# Tuning a minibinder against a Clostridium phage integrase SAM-like domain-containing protein

The target is a phage integrase SAM-like domain-containing protein from Clostridium, or possibly one domain of it.

Target sequence: MKRLKMTRVKNDKTFRSGFKEFISNCKVKNLREATINHYEISYKQIIKYLDENIEISDINKNTFEKFIVNVKNIVMQILKLCIHIPEI

Starting minibinder sequence: SEEEEEEEELEELIRELAELASEFVREMRQEMSGFSPSVVSSIISYIARLFDFLRPFLEFRLRKLEEEQ

Here is the predicted structure of the unmutated complex.
């Protein structure tokens, strides 16, 4: 008893699904392996702060503003460590 | 049409991302004004690398929408 009205089209449009399509396109266009690896590394960092199952249509300015706040918080922690280094 | 509205929204988002990234980098340079140039450069490079994929990704999505019309 299979039901096909599950929102598979909506899931195909998630950040995760869209990234897979993007990477496949990059490979078809013969982008450098280093560039593709860079994108994959960046994706892995971003999904620590952005739900990879978010619908792409739901990604907006606020999504990136929240991501930026998270990155800023990490950087400010690093800067606090650098301030303490001169004491050594 | 609804699809044309989605394209316009995505085009605006791409512009907004560029502005947000630029403003963020500028803000972080101000926050780091008292730090060594090598620390500043390393952190700015890290930030830039996080955004490097997002613009091409959104542009790829825009092309897919345009092809569906």
């Amino acid at each position: 008893m299979k039901r096909l009205k599950m929102t598979r089209v909506k899931n195909d449009k998630t950040f995760r699904s869209g990234f897979k399509e993007f990477i496949s396109n990059c490979k078809v266009k013969n982008l450098r392996e280093a560039t593709i690896n860079h994108y994959e590394i960046s994706y892995k960092q971003i999904i620590k702060y952005l739900d990879e199952n978010i619908e792409i249509s739901d990604i907006n300015k606020n999504t990136f503003e929240k991501f930026i706040v998270n990155v800023k918080n990490i950087v400010m922690q690093i800067l606090k460590l650098c301030i303490h280094i001169p004491e050594i | 049409s609804e699809e044309e509205e989605e394209e316009e929204e995505l085009e605006e988002l791409i512009r907004e991302l560029a502005e947000l990234a630029s403003e963020f980098v500028r803000e972080m340079r101000q926050e780091m004004s008292g730090f060594s140039p090598s620390v500043v450069s390393s952190i700015i490079s890290y930030i830039a690398r996080l955004f490097d994929f997002l613009r091409p990704f959104l542009e790829f999505r825009l092309r897919k929408l345009e092809e569906e019309q």

All structures and outcomes here are computed rather than measured, so real binding may differ.

## 1. R49S+R61Q

Problem: In binder helix 2, Arg49 rests on target His38 and makes a backbone hydrogen bond to Ser42. Binder Arg61 touches target Ile56 and forms a salt bridge with Glu21, close to Lys13. Any predicted binding penalty from R49S+R61Q?

Solution: None; the model predicts a bonus, and this variant becomes the parent sequence. Ser49 keeps only the backbone bond. Gln61 stays on target Ile56 and hydrogen-bonds to Lys13 and the Gly18 backbone. Removing a positive charge near that lysine may help, though neither mutation is tested alone.

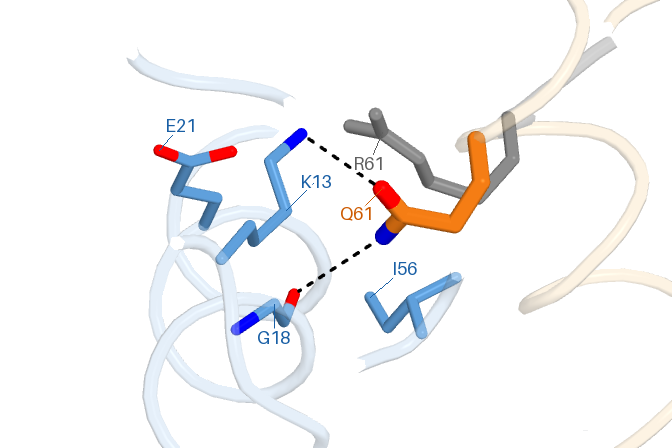
R61Q, with the old side chain in gray, the new one in orange, and target Lys13, Gly18, Glu21 and Ile56 in blue. Only one of the repeated predictions is pictured each time, with dashes for its possible hydrogen bonds; the discussion ignores those that don't recur across predictions.

## 2. L20F+E31Y

Problem: In binder helix 1, Leu20 lies against target Lys61 and Glu65, while Glu31 pairs with target Lys72. Tell me whether the L20F+E31Y variant gains or loses predicted affinity.

Solution: It loses a great deal of predicted affinity and is discarded. Phe20 contacts target Lys61 and Ile68, Tyr31 trades the salt bridge for target Met76 and Leu79, and binder Leu13 leaves target Ile59. The bulky rings may unseat the helix.

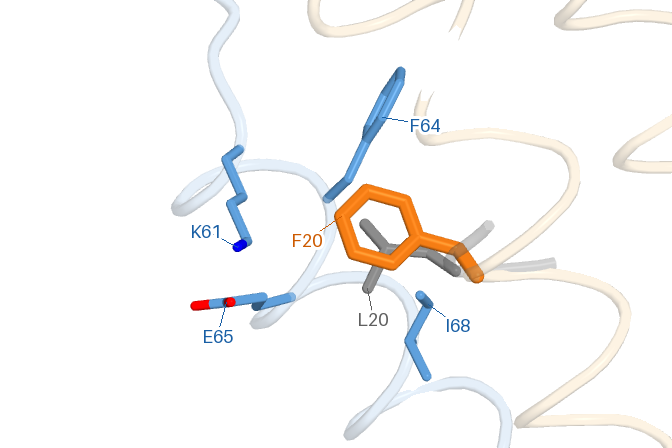
L20F beside target Lys61, Phe64, Glu65 and Ile68.

## 3. E6R+Q61S

Problem: Binder Glu6, in helix 1, has no lasting target contact, while Gln61 bonds to target Lys13 and Gly18 and touches Ile56. If we make E6R+Q61S, do we lose predicted affinity?

Solution: No, predicted affinity is roughly kept, and the parent sequence stands. Arg6 grazes target Leu4. Ser61 still meets target Ile56 but lacks the glutamine's hydrogen bonds, which suggests they contribute little.

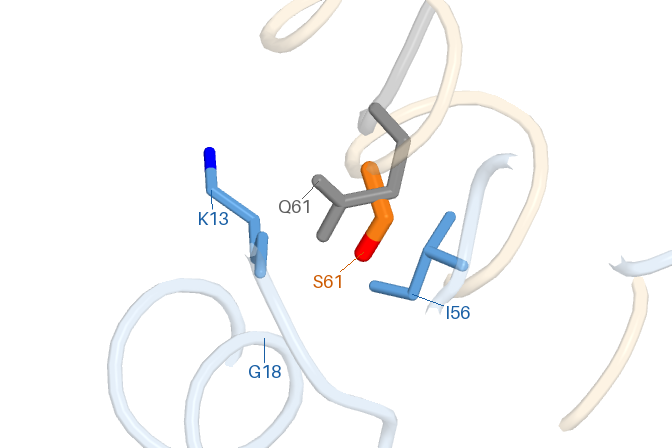
Q61S near target Lys13, Gly18 and Ile56.

## 4. E16W+M32F

Problem: Along binder helix 1, Glu16 touches target Lys61 and Met32 touches target Leu79. Rate E16W+M32F for predicted binding: helps, hurts, or neutral?

Solution: It hurts badly in the model and is dropped. Trp16 stays on target Lys61 and Phe32 adds target Met76. However, binder Leu20 loses target Lys61 and Glu65, and binder Phe24 loses target Val71. The larger side chains may disturb the packing between them.

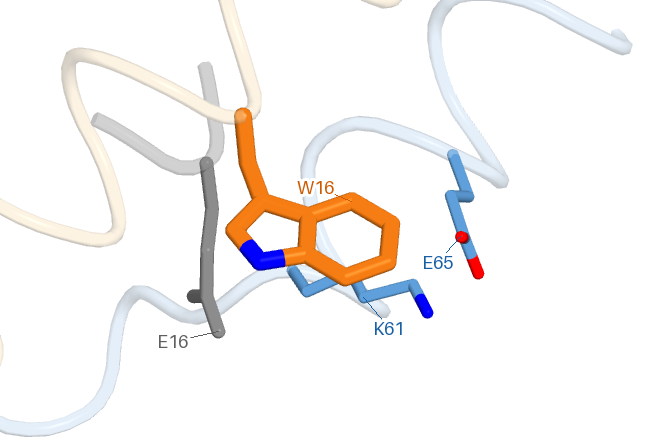
E16W beside target Lys61 and Glu65.

## 5. F57Y+Q61L

Problem: Binder Phe57, in helix 2, nestles among target Phe15, Gly18, Phe19, Phe22 and Ile56. A turn along, Gln61 bonds to target Lys13 and Gly18. Any predicted binding penalty from F57Y+Q61L?

Solution: Yes, a penalty is predicted, so the parent sequence stays. Tyr57 hydrogen-bonds to the backbone of target Phe15 and Phe19 but leaves Ile56, and binder Phe53 loses target Phe15. Leu61 touches only target Ile56. Leucine may suit this partly charged spot poorly, but the two effects are not separated.

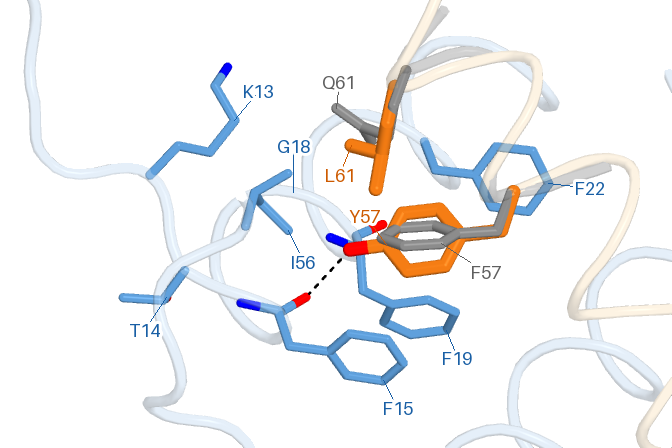
F57Y+Q61L among target Lys13, Phe15, Gly18, Phe19, Phe22 and Ile56.

## 6. F35P+L50I+F60L

Problem: Phe35, in the binder's loop, covers target Leu79 and Ile83. In helix 2, Leu50 meets target Phe67 and Val71, while Phe60 meets target Glu21, Phe22 and Asn25. Tell me whether the F35P+L50I+F60L variant gains or loses predicted affinity.

Solution: It loses heavily in the prediction and is rejected. The model cannot place this variant reliably, so contacts offer no explanation. Proline may distort the loop, and β-branched isoleucine favors helices less than leucine, but no single mutation can be blamed.

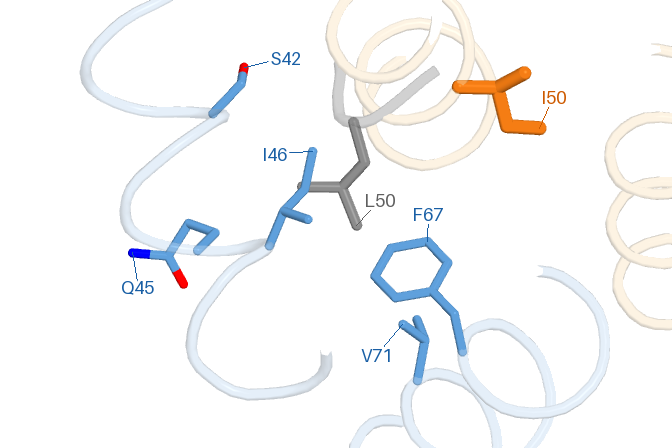
L50I overlaid on the parent's pose, near target Ser42, Gln45, Ile46, Phe67 and Val71.

## 7. E9R+S49R+P56A

Problem: Binder Glu9, in helix 1, has no stable target partner. In helix 2, Ser49 makes a backbone bond to target Ser42, and Pro56 touches target Phe22 and Tyr39. If we make E9R+S49R+P56A, do we lose predicted affinity?

Solution: No, we gain predicted affinity, and this variant becomes the parent sequence. Arg9 hydrogen-bonds to the backbone of target Ile56 and Ile59 and leans on Ser57. The restored Arg49 touches target His38, to which binder Asp52 now bonds. Ala56 keeps the proline's contacts. Both the added anchor and a helix freed of proline could contribute.

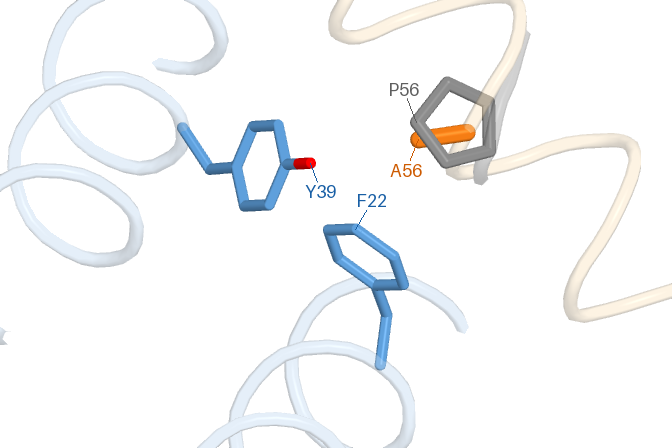
P56A beside target Phe22 and Tyr39.

## 8. R9S+L20E

Problem: Binder Arg9 holds the target backbone at Ile56 and Ile59, while binder Leu20 contacts target Lys61, Glu65 and Ile68. Rate R9S+L20E for predicted binding: helps, hurts, or neutral?

Solution: It hurts predicted binding and is not kept. Ser9 loses the backbone bonds and only brushes target Lys5. Glu20 retains target Ile68 but brings negative charge near Glu65. Lost anchoring and repulsion are both plausible causes.

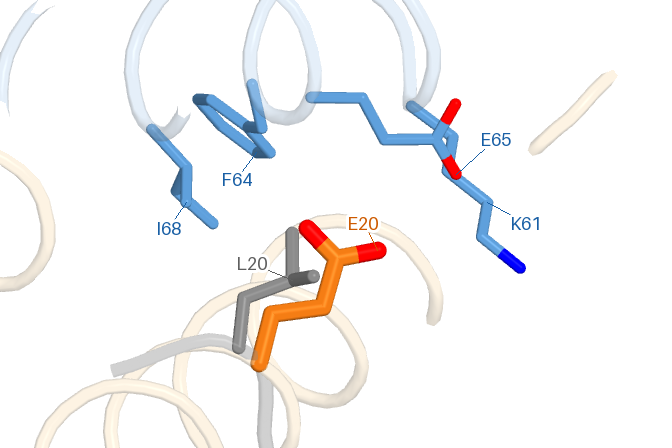
L20E near target Lys61, Phe64, Glu65 and Ile68.

## 9. E8R+S22R+S42A

Problem: Binder Glu8 and Ser22, in helix 1, and Ser42, in helix 2, make no consistent target contact. Any predicted binding penalty from E8R+S22R+S42A?

Solution: None is predicted, and no bonus either, so the parent sequence stays. The new side chains also fail to engage the target, probably explaining why the added positive charge matters little.

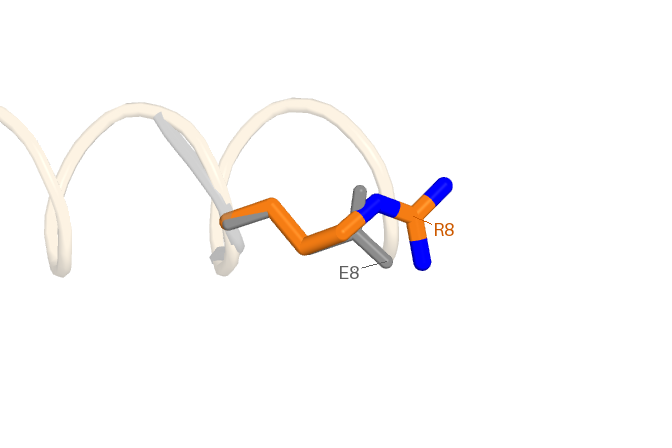
E8R, with no target residue near enough to show.

## 10. E6Q+F53L

Problem: Binder Glu6 now skims target Ser57. Binder Phe53, in helix 2, sits among target Phe15, Phe19, Phe22, Tyr39, Ser42, Tyr43 and Ile46. Tell me whether the E6Q+F53L variant gains or loses predicted affinity.

Solution: Neither; modelled affinity is about the same, and the parent sequence is retained. Gln6 has no regular partner, while Leu53 keeps all the ring's neighbors except target Phe15. This pocket apparently accepts a smaller hydrophobic side chain.

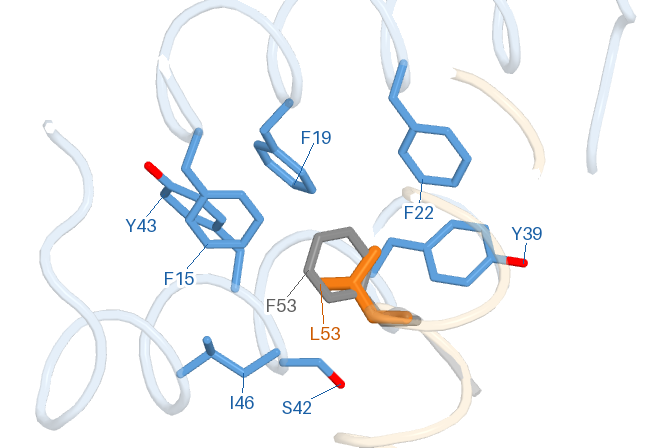
F53L among target Phe15, Phe19, Phe22, Tyr39, Tyr43 and Ile46.

## 11. E16K+F24M+L54M

Problem: In binder helix 1, Glu16 meets target Lys61, and Phe24 meets target Ile68, Val71 and Lys72. In helix 2, Leu54 contacts target Ile46, Phe64 and Phe67. If we make E16K+F24M+L54M, do we lose predicted affinity?

Solution: Yes, predicted affinity falls, and the variant is set aside. Lys16 puts a like charge beside target Lys61, Met24 keeps the ring's partners, and Met54 loses target Phe67. Repulsion, looser packing by flexible methionines, or both may be responsible.

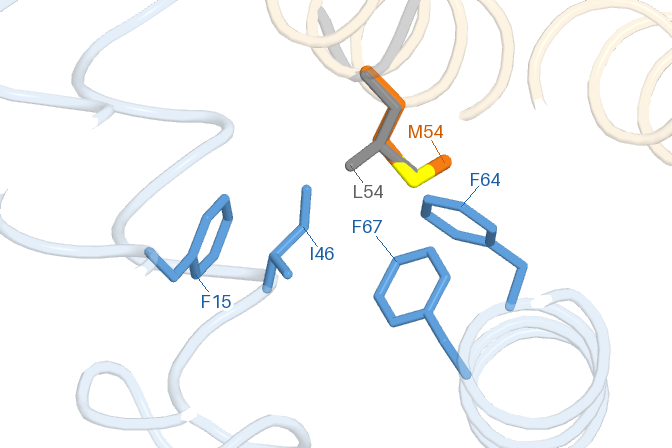
L54M near target Phe15, Ile46, Phe64 and Phe67.

## 12. F35Y+R49S

Problem: Binder Phe35 lies on target Leu79, Cys82 and Ile83, while binder Arg49 contacts target His38 and Ser42. Rate F35Y+R49S for predicted binding: helps, hurts, or neutral?

Solution: Neutral in the model, leaving the parent sequence in place. Tyr35 adds target His84, and the backbone of binder Ser33 and Gly34 bonds to target His84 and Ile85. Ser49 gives up target His38. These changes may be minor, or may cancel.

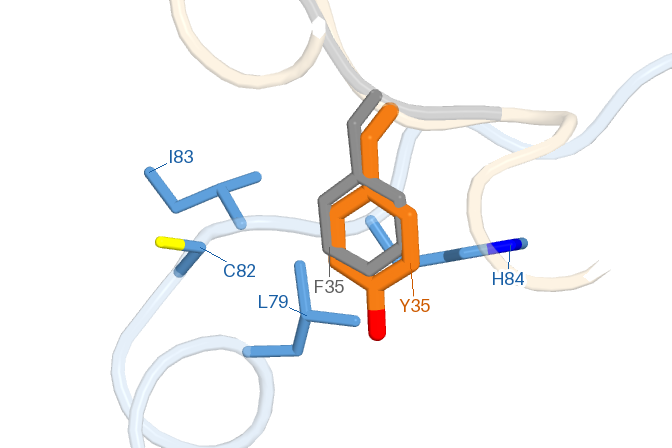
F35Y beside target Leu79, Cys82, Ile83 and His84.

## 13. E6N+F53V+F60Y

Problem: On the binder, Glu6 grazes target Ser57, Phe53 fills the target's aromatic pocket, and Phe60 rests on target Glu21, Phe22 and Asn25. Any predicted binding penalty from E6N+F53V+F60Y?

Solution: None is expected, nor any bonus, and the parent sequence holds. Asn6 makes no lasting contact, and Tyr60 keeps the same partners. Val53 loses target Phe15, Phe22 and Tyr43 but touches Phe19, His38, Tyr39, Ser42 and Ile46. New links from binder Glu31 to target Lys72 and binder Tyr46 to target Gln45 may compensate.

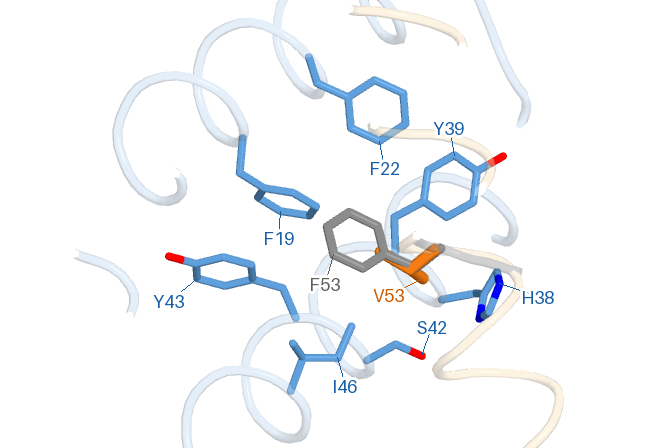
F53V among target Phe19, Phe22, His38, Tyr39, Ser42, Tyr43 and Ile46.

## 14. E27D+F57Y

Problem: Binder Glu27, in helix 1, forms a salt bridge with target Lys72. Binder Phe57 contacts target Phe15, Gly18, Phe19, Phe22 and Ile56. Tell me whether the E27D+F57Y variant gains or loses predicted affinity.

Solution: Neither; predicted affinity is essentially unchanged, and the parent sequence stays. The shorter Asp27 loses target Lys72, but binder Glu31 takes over the bridge. Tyr57 keeps the ring's contacts and bonds to the target Phe15 backbone. Tyrosine seems tolerable, suggesting that variant 5 suffers from Q61L or from the combination.

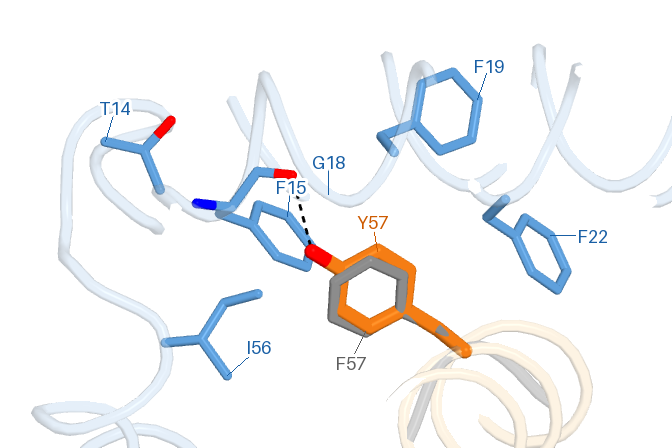
F57Y among target Phe15, Gly18, Phe19, Phe22 and Ile56.

## 15. I43L+F51M+F57I

Problem: In binder helix 2, Ile43 touches target Val75, Phe51 touches target Ile68, and Phe57 spans target Phe15, Gly18, Phe19, Phe22 and Ile56. If we make I43L+F51M+F57I, do we lose predicted affinity?

Solution: Yes, predicted affinity falls sharply, and the variant is discarded. Leu43 and Met51 keep their partners, but Ile57 misses target Gly18 and Ile56. Binder helix 1 also loses contact with target Val71 and Val75. Removing the aromatic rings may loosen the hydrophobic core, although no mutation is isolated.

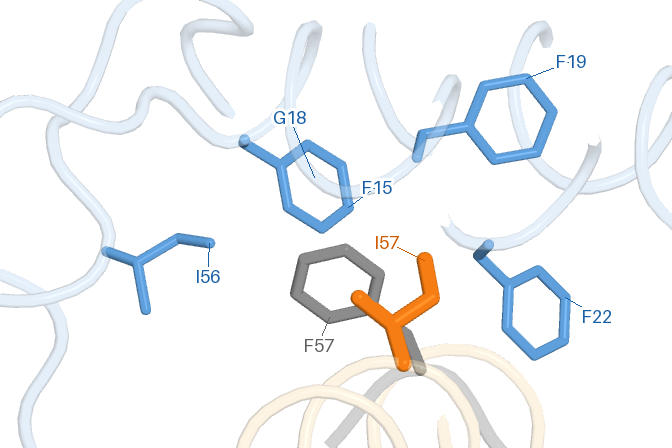
F57I near target Phe15, Gly18, Phe19, Phe22 and Ile56.

## 16. F35Y+Y46W+R49S

Problem: Binder Phe35 covers target Leu79, Cys82 and Ile83. In helix 2, Tyr46 just brushes target Gln45 and Val71, while Arg49 contacts target His38 and Ser42. Rate F35Y+Y46W+R49S for predicted binding: helps, hurts, or neutral?

Solution: Neutral by prediction, so it is not adopted. Tyr35 keeps the same partners, and Trp46 hydrogen-bonds to target Gln45 and lies against Val71 and Ile74. Binder Ser49 and Asp52 no longer engage target His38, perhaps offsetting those gains.

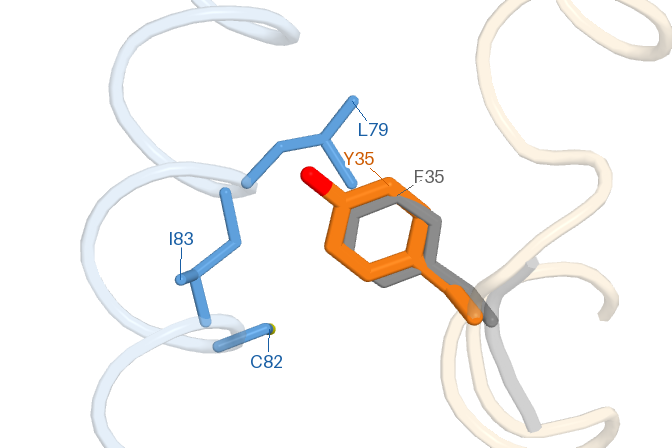
F35Y beside target Leu79, Cys82 and Ile83.

## What this target wants

The best design is variant 7, which is predicted to bind far better than the starting sequence. It carries E9R+P56A+R61Q, with position 49 back at arginine.

Final sequence: SEEEEEEERLEELIRELAELASEFVREMRQEMSGFSPSVVSSIISYIARLFDFLRAFLEFQLRKLEEEQ

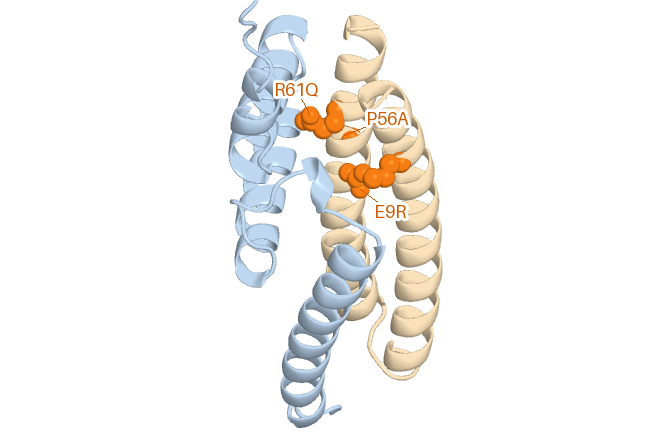
The final complex, with the target in pale blue, the binder in pale orange and the E9R+P56A+R61Q side chains as orange spheres.

The predictions favor a broad hydrophobic face spanning both binder helices. Binder Leu13, Leu17, Leu20, Phe24, Met28 and Met32, followed by Phe35 in the loop, track the target from Ile59 to Ile83. Binder Ile43, Leu50, Phe51, Leu54 and Leu58 extend that face over target Ile46, Phe64, Phe67, Ile68 and Val75. Binder Phe53, Phe57 and Phe60 meet the aromatic cluster around target Phe22. Binder positions 35, 57 and 60 appear to accept phenylalanine or tyrosine, while 53 tolerates leucine or valine.

At the binder's edges, the predictions favor arginine at 9 to reach the target backbone, alanine at 56, and an uncharged polar residue at 61. These preferences are inferred from combined mutations. Changes away from the interface bring no predicted gain, and extra contacts do not guarantee one.

The predictions disfavor variants that crowd helix 1 with new aromatic rings, place like charges beside target Lys61 or Glu65, or strip the rings from binder positions 51 and 57. They also disfavor the combination that puts proline in the binder's loop.